The target is a diguanylate cyclase from an unclassified Pseudoalteromonas.

Target sequence: MNRHGFHQSVNKLDDKSGFLLIADINNFKSINDRFGHNIGDKVLHRVAQTLKEQVRGSDIVARYVGEKFVIFFPSQDSDQLKLISHRLICSVSALDFSDLNENLTQVTISVGLDKGSVEANHFELLYEKADTLLYKAKSSGKNQFIMGHLERVTV

Starting minibinder: MEKLKVKKVENEDFAELQIVDEDGNVVAEQGFIGVSPEELTDEQIKNFEEAAKFVRELAKEYEERR

Folding the sequences together gives this model.
């Protein structure tokens, strides 16, 4: 699913409150530089498939821009989201790419997420929060998540 | 004040750290793979401290926007 498809899907939801998670493939430019664009595209596809396999059908998964993936989780609690975030990171890290190239030994992601609304008037703020936390996860060592409580979402 | 917790998920250790503001409210939680509580590296500690400082400032900015 692409960016347009993501917004079409969230606009159909009755309750647009939940968590927005943004995942980014660490060192993706290096993968393309070392192994070529065709292998890079296969890495993107397998990562996308793994993310989709680790979430429920009610969760909305899209490749948003380049190597960034966006997932919306409706009505999820914070403890559940931490477990899901850990599982996404572990599942991508465990993927075997040796069939593509024996020197492509590991692919990892970094994750930023926060709670909010995917309504059109609120989405930009929620995306900004999740993306800013993702940026810090990447600069703090990659292969990790940061989950925010930046607007102190009411439970 | 940060609290480090180690959890096992599918046979892998996963460290969790709570980032709190000056009032004691949790403003973010950070999680990463393969960290033993007794074996944090100097680099990991530095990264935690930088992330906590950044997130506290970010939380203050969003609170001021309300």
């Amino acid at each position: 699913m692409n960016r347009h498809g993501f917004h079409q899907s969230v606009n159909k939801l009755d309750d647009k409150s939940g968590f927005l998670l943004i995942a980014d493939i660490n060192n993706f430019k290096s993968i393309n530089d070392r192994f070529g664009h065709n292998i890079g595209d296969k890495v993107l596809h397998r990562v996308a498939q793994t993310l989709k396999e680790q979430v429920r059908g009610s969760d909305i998964v899209a490749r948003y821009v380049g190597e960034k993936f966006v997932i919306f989780f409706p009505s999820q609690d914070s403890d559940q989201l931490k477990l899901i975030s850990h599982r996404l990171i572990c599942s991508v890290s465990a993927l075997d790419f040796s069939d593509l190239n024996e020197n492509l030994t590991q692919v990892t992601i970094s994750v930023g997420l926060d709670k909010g609304s995917v309504e059109a008037n609120h989405f930009e703020l929620l995306y900004e929060k999740a993306d800013t936390l993702l940026y810090k996860a990447k600069s703090s060592g990659k292969n990790q998540f940061i989950m925010g409580h930046l607007e102190r979402v009411t439970v | 004040m940060e609290k480090l917790k180690v959890k096992k998920v599918e046979n892998e250790d996963f460290a969790e750290l709570q980032i709190v503001d000056e009032d004691g409210n949790v403003v973010a939680e950070q999680g990463f793979i393969g960290v033993s509580p007794e074996e944090l590296t100097d680099e990991q500690i530095k990264n935690f401290e930088e992330a906590a400082k950044f997130v506290r400032e970010l939380a203050k900015e969003y609170e001021e926007r309300r």

Every structure and binding effect below comes from computational prediction, so treat each as a plausible estimate rather than a measurement.

## Candidate 1: A28L + F54L

In the binder's third strand, A28 only grazes target residues I146 through H149, while helix residue F54 rests on the target's T132 and K136. The pair ranks higher and becomes the working design. L28 reaches target L133 and I146, L54 keeps its partners, and the pose shifts, adding a backbone hydrogen bond from binder I33 to target N143. Filling hydrophobic space at 28 probably helps, though neither mutation is tested alone.

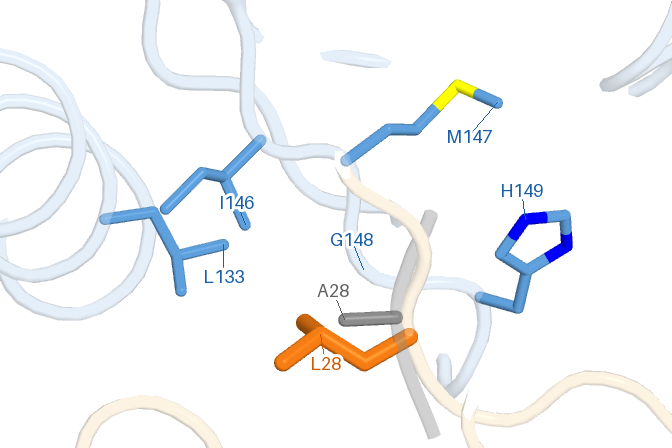
A28L beside target L133 and I146 through H149, with the old side chain gray, the new one orange and target residues blue. Only one of the repeated predictions is pictured each time, with dashes for its possible hydrogen bonds; the text goes by what most predictions agree on, which may be fewer bonds.

## Candidate 2: N47Y + L54Q

Binder helix residue N47 hydrogen-bonds to target K136, including its backbone, and L54 lies against target T132 and K136. This candidate is predicted to be strongly deleterious, with no reliable placement on the target. Tyrosine may be too bulky for asparagine's spot, and glutamine makes a nonpolar contact polar.

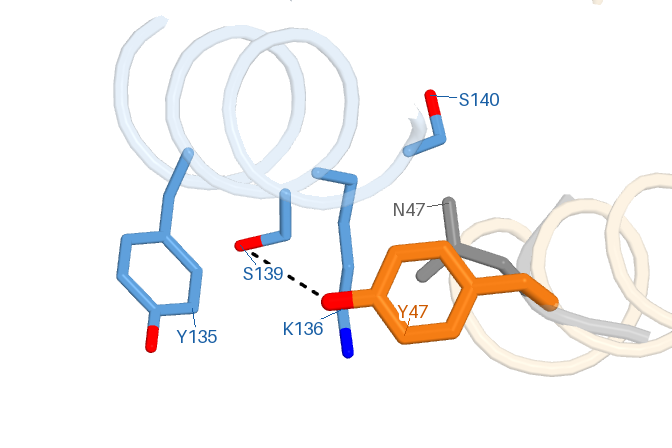
N47Y with target Y135, K136, S139 and S140.

## Candidate 3: E16P + E63P

E16, in the binder's second strand, forms a salt bridge with target K82; helix residue E63 skims target V153. The candidate ranks far lower. Neither proline holds a contact, and binder N47 loses its bonds to target K136. Proline lacks a backbone NH, so it may disturb both strand and helix.

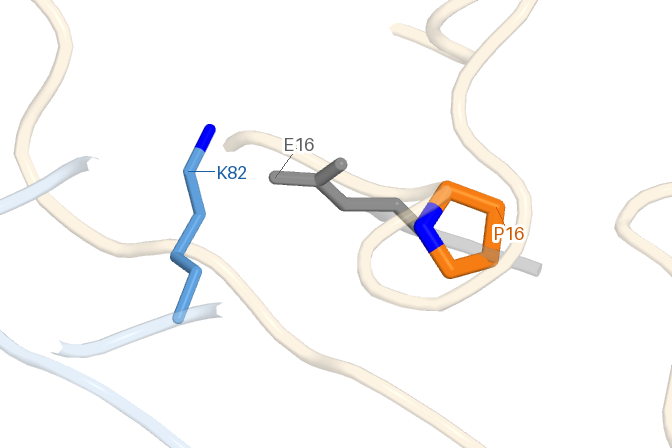
E16P near target K82.

## Candidate 4: E16I + F32K + K60F

Binder E16 pairs with target K82, F32 in the third strand leans on target Q144, and helix residue K60 has no lasting partner. Together these mutations are expected to hurt badly, and the complex cannot be modelled with confidence. Losing the salt bridge or the aromatic ring could be responsible.

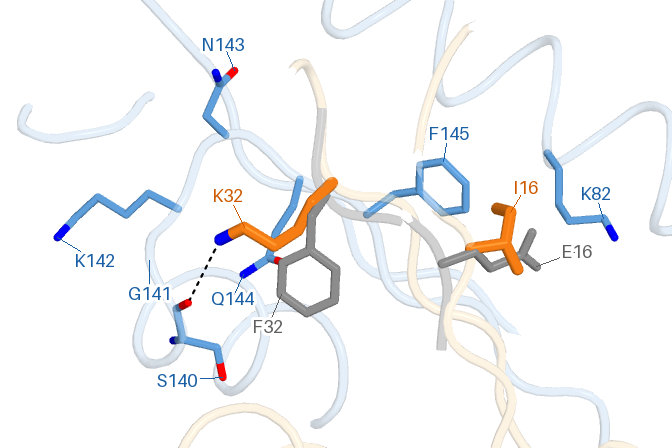
F32K and E16I with target K82 and S140 through F145.

## Candidate 5: E29R + N47S

E29, in the binder's third strand, makes a salt bridge to target K82 and hydrogen bonds to H149 and the M147 backbone. Binder N47 bonds to target K136. The result is predicted to bind more weakly. R29 finds a salt bridge with target D79 but sits near the like charge of K82, while S47 hardly reaches K136. Repulsion, lost hydrogen bonds or both may explain the drop.

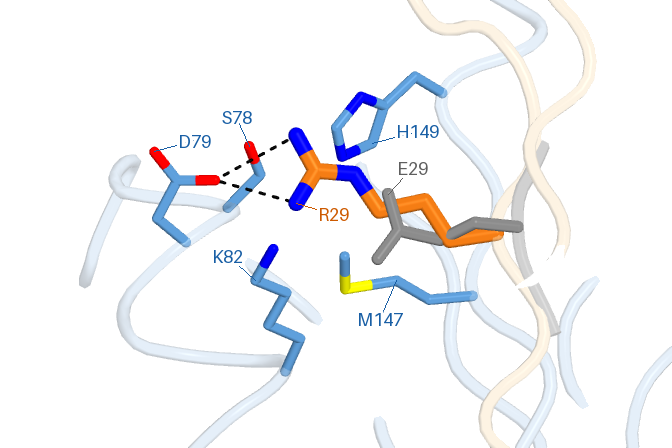
E29R with target S78, D79, K82, M147 and H149.

## Candidate 6: I33V + V55P + E63H

Binder loop residue I33 nestles against target H86 and I89 and makes a backbone bond to N143. In the binder's helix, V55 meets target K129 and L133, and E63 brushes V153. This one ranks much lower and yields no trustworthy complex. A mid-helix proline is the likeliest cause, so it says little about valine at 33.

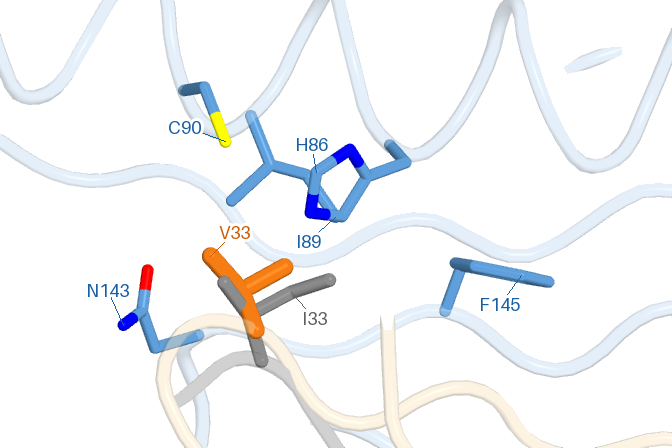
I33V with target H86, I89, C90, N143 and F145.

## Candidate 7: E16Q + L28A + Q30V

Binder E16 pairs with target K82, L28 covers L133 and I146, and Q30 touches I146 while hydrogen-bonding to Q144. Predicted binding is much weaker. Q16 loses the salt bridge, A28 falls short of the hydrophobic patch, and V30 keeps only I146. The backbone bond from binder I33 to target N143 also goes, so the cost may be cumulative.

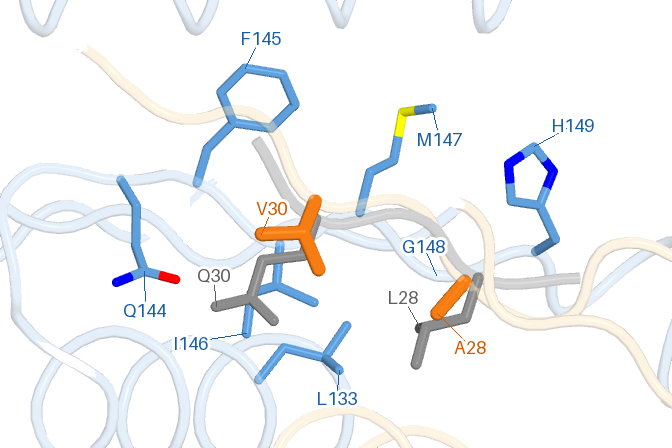
Q30V and L28A with target L133 and Q144 through H149.

## Candidate 8: L28E + E63K

Binder L28 sits on target L133 and I146, whereas E63 has only a glancing contact with V153. The mutations are predicted to be highly deleterious, leaving the binding mode uncertain. Burying a carboxylate against hydrophobic side chains is costly, which makes L28E the more probable cause.

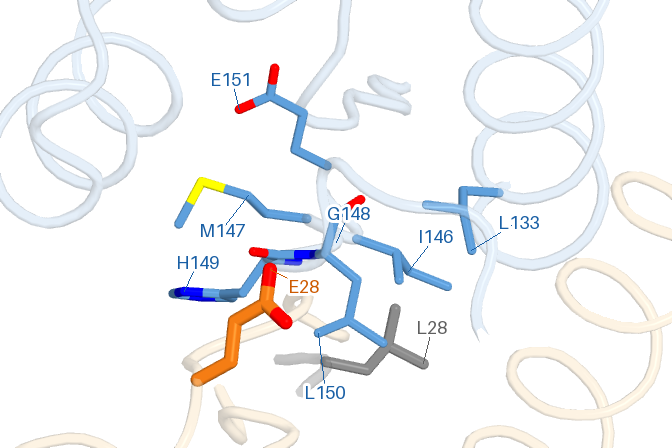
L28E, overlaid on the working design's pose, with target L133 and I146 through E151.

## Candidate 9: Q44K + A52L + Y62H

All three sit in the binder's helix. Q44 bonds to the backbone of target S140, A52 has no stable contact, and Y62 lies against target L125 and hydrogen-bonds to E124 and E128. The set is expected to help and joins the working design. K44 keeps the S140 bond, L52 just reaches target L150, and H62 still touches E124 and L125 and bonds to E128. These contacts do not clearly explain the gain.

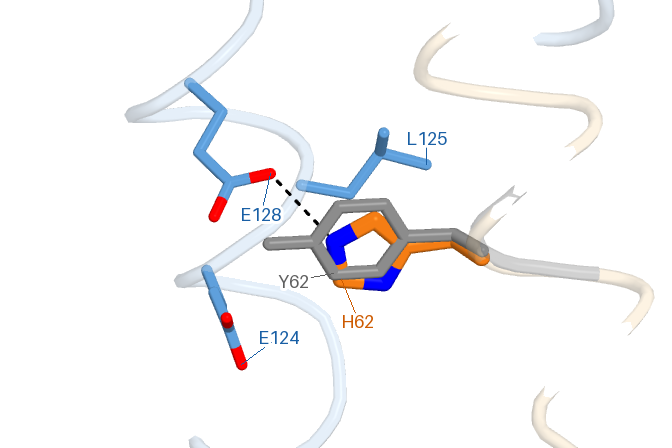
Y62H with target E124, L125 and E128.

## Candidate 10: V26T + A51M

Binder loop residue V26 rests on target H149, and helix residue A51 sits against K136. The candidate ranks far below the working design. T26 scarcely meets H149, M51 extends to target I146, and binder K44 and N47 lose their bonds to target S140 and K136. The longer methionine may wedge the helix away.

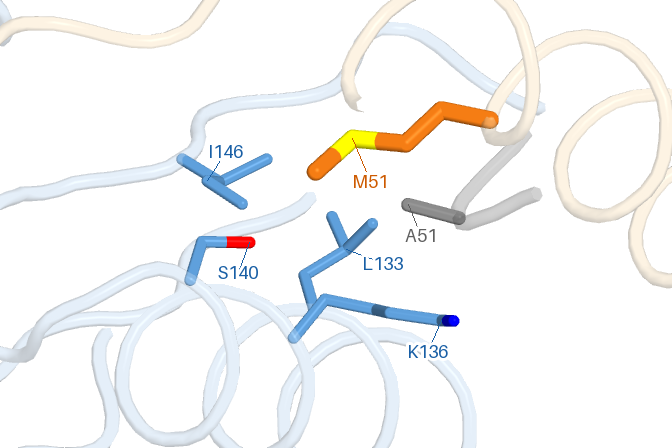
A51M with target L133, K136, S140 and I146.

## Candidate 11: V27L + E29I

In the binder's third strand, V27 makes a backbone bond to target H149 and touches L150. E29 has its salt bridge to target K82 and bonds to H149 and the M147 backbone. This pair is predicted to bind more tightly, and both mutations carry forward. The backbone bonds survive, and I29 lies against K82 and M147. Isoleucine favors strands and offers nonpolar surface, which may outweigh the lost salt bridge, though L27 could contribute too.

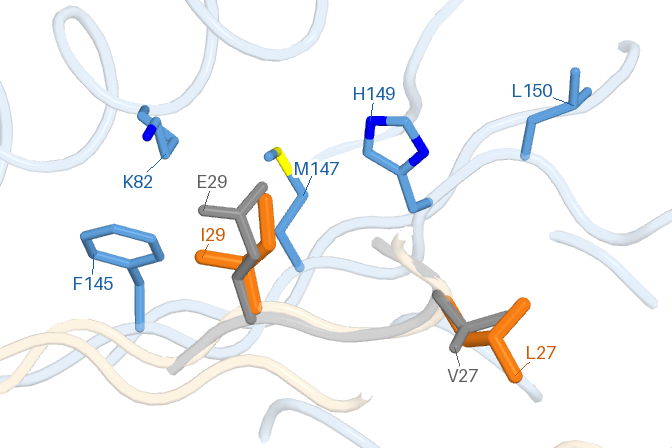
E29I and V27L with target K82, F145, M147, H149 and L150.

## Candidate 12: L27I + H62M + R66W

Binder L27 pairs its backbone with target H149, H62 touches E124 and L125 and bonds to E128, and the terminal R66 grazes H122. The combination ranks lower. I27 keeps the pairing, M62 loses the hydrogen bond, and W66 finds no partner. Binder R65 also loses its salt bridge to target E124, so the helix end may be less well anchored.

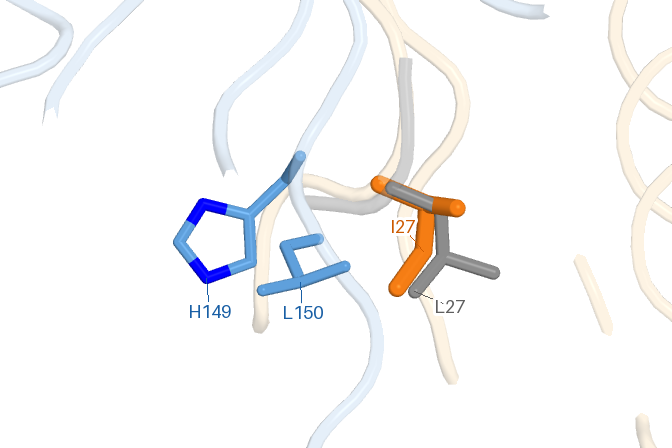
L27I with target H149 and L150.

## Candidate 13: E16L + N47Q + E50H

Binder E16 forms a salt bridge with target K82, while N47 and E50 engage K136 through hydrogen bonds and a salt bridge, respectively. Changing all three is expected to hurt severely, and no dependable docking emerges. Both lysines lose an acidic partner, a plausible reason.

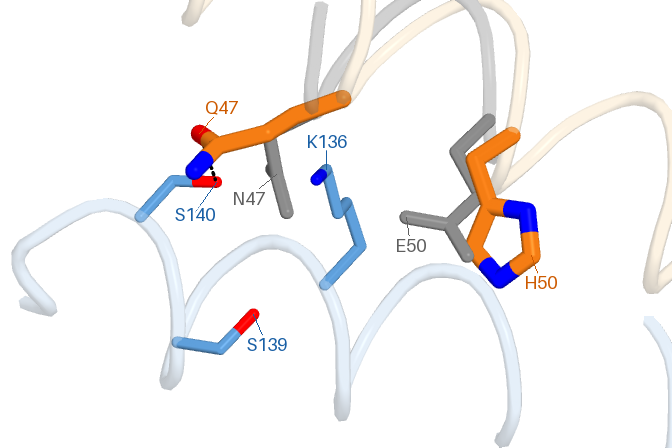
N47Q and E50H with target K136, S139 and S140.

## Candidate 14: L28F + R66H

Binder L28 contacts target L133 and I146, and R66 lightly brushes H122. Much weaker binding is predicted. F28 keeps L133 but trades I146 for G148, H66 has no regular contact, and binder H62 loses its hold on target E124 and E128. The rigid ring may fit this space less well than leucine.

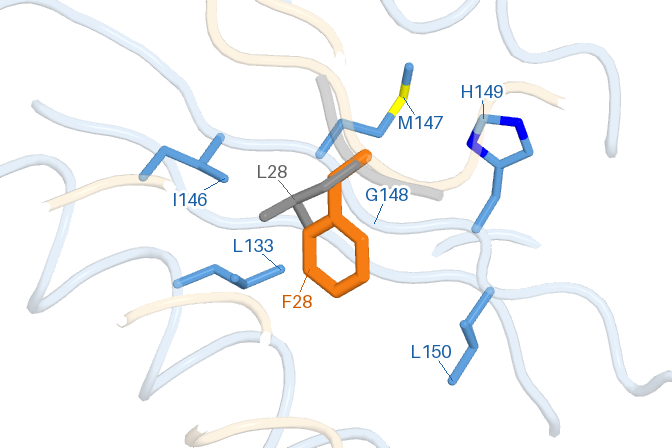
L28F with target L133 and I146 through L150.

## Candidate 15: D21H + E50M

Binder loop residue D21 makes no persistent target contact, while E50 lies along target K136 and pairs with its charge. The candidate ranks far lower, without a convincing bound arrangement. Methionine cannot replace the salt bridge, though D21H might also upset the binder's own loop.

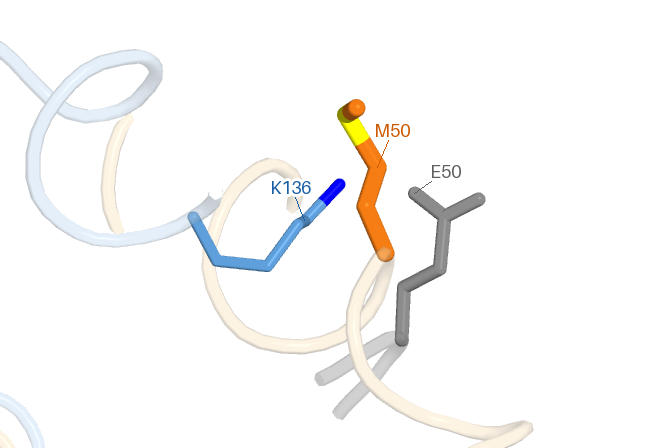
E50M, overlaid on the working design's pose, near target K136.

## Candidate 16: L58K + H62V

In the binder's helix, L58 rests on target E128 and K129, and H62 touches E124 and L125 and bonds to E128. The pair is predicted to be neutral, so the working design stays. K58 keeps E128, and V62 touches all of histidine's partners without the hydrogen bond. Binder K44 and N47 lose their target bonds, perhaps offset by new contacts from binder I33 and A59.

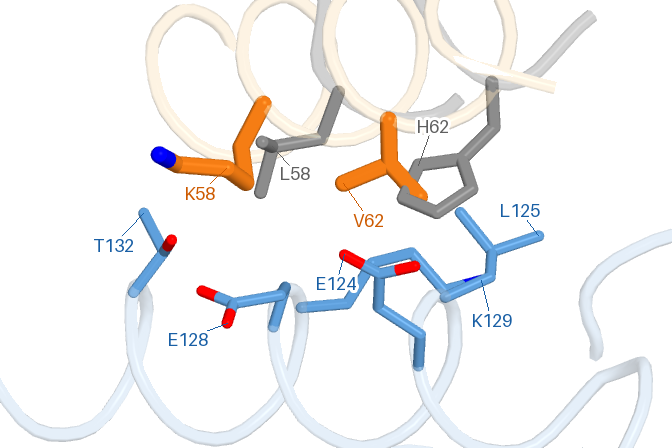
H62V and L58K with target E124, L125, E128, K129 and T132.

## What this target favors

The best design is candidate 11, carrying V27L + A28L + E29I + Q44K + A52L + F54L + Y62H. It ranks far higher than the start, with a confidently predicted interface.

Final sequence: MEKLKVKKVENEDFAELQIVDEDGNVLLIQGFIGVSPEELTDEKIKNFEEALKLVRELAKEHEERR

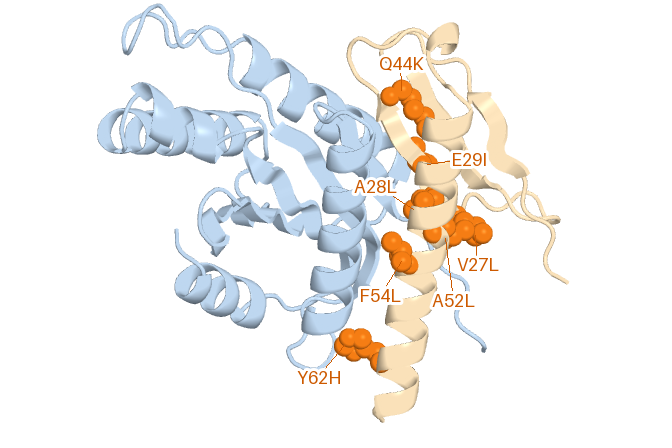
The final complex, with the target pale blue, the binder pale orange and side chains that differ from the start as orange spheres.

The predictions favor a binder strand whose backbone at 27, 29 and 31 pairs with target H149, M147 and F145. Along it, they prefer leucine at 28 against target L133 and I146, and accept isoleucine at 29 against K82 and M147. Binder Q30 and F32 meet target Q144, while F14 and I33 cover H86 and F145.

On the binder's helix, they favor a small residue at 51 and nonpolar ones at 54 and 55, facing target K129, T132, L133 and K136. Positions 58 and 62 look more tolerant. Acidic residues at 16 and 50, opposite target K82 and K136, appear worth keeping. So does N47, although its hydrogen bonds can be lost without a net penalty.

The predictions argue against proline in strands or helix, alanine, glutamate or phenylalanine at 28, and probably a positive charge beside target K82. Since every candidate combines mutations, each single-position preference remains an inference.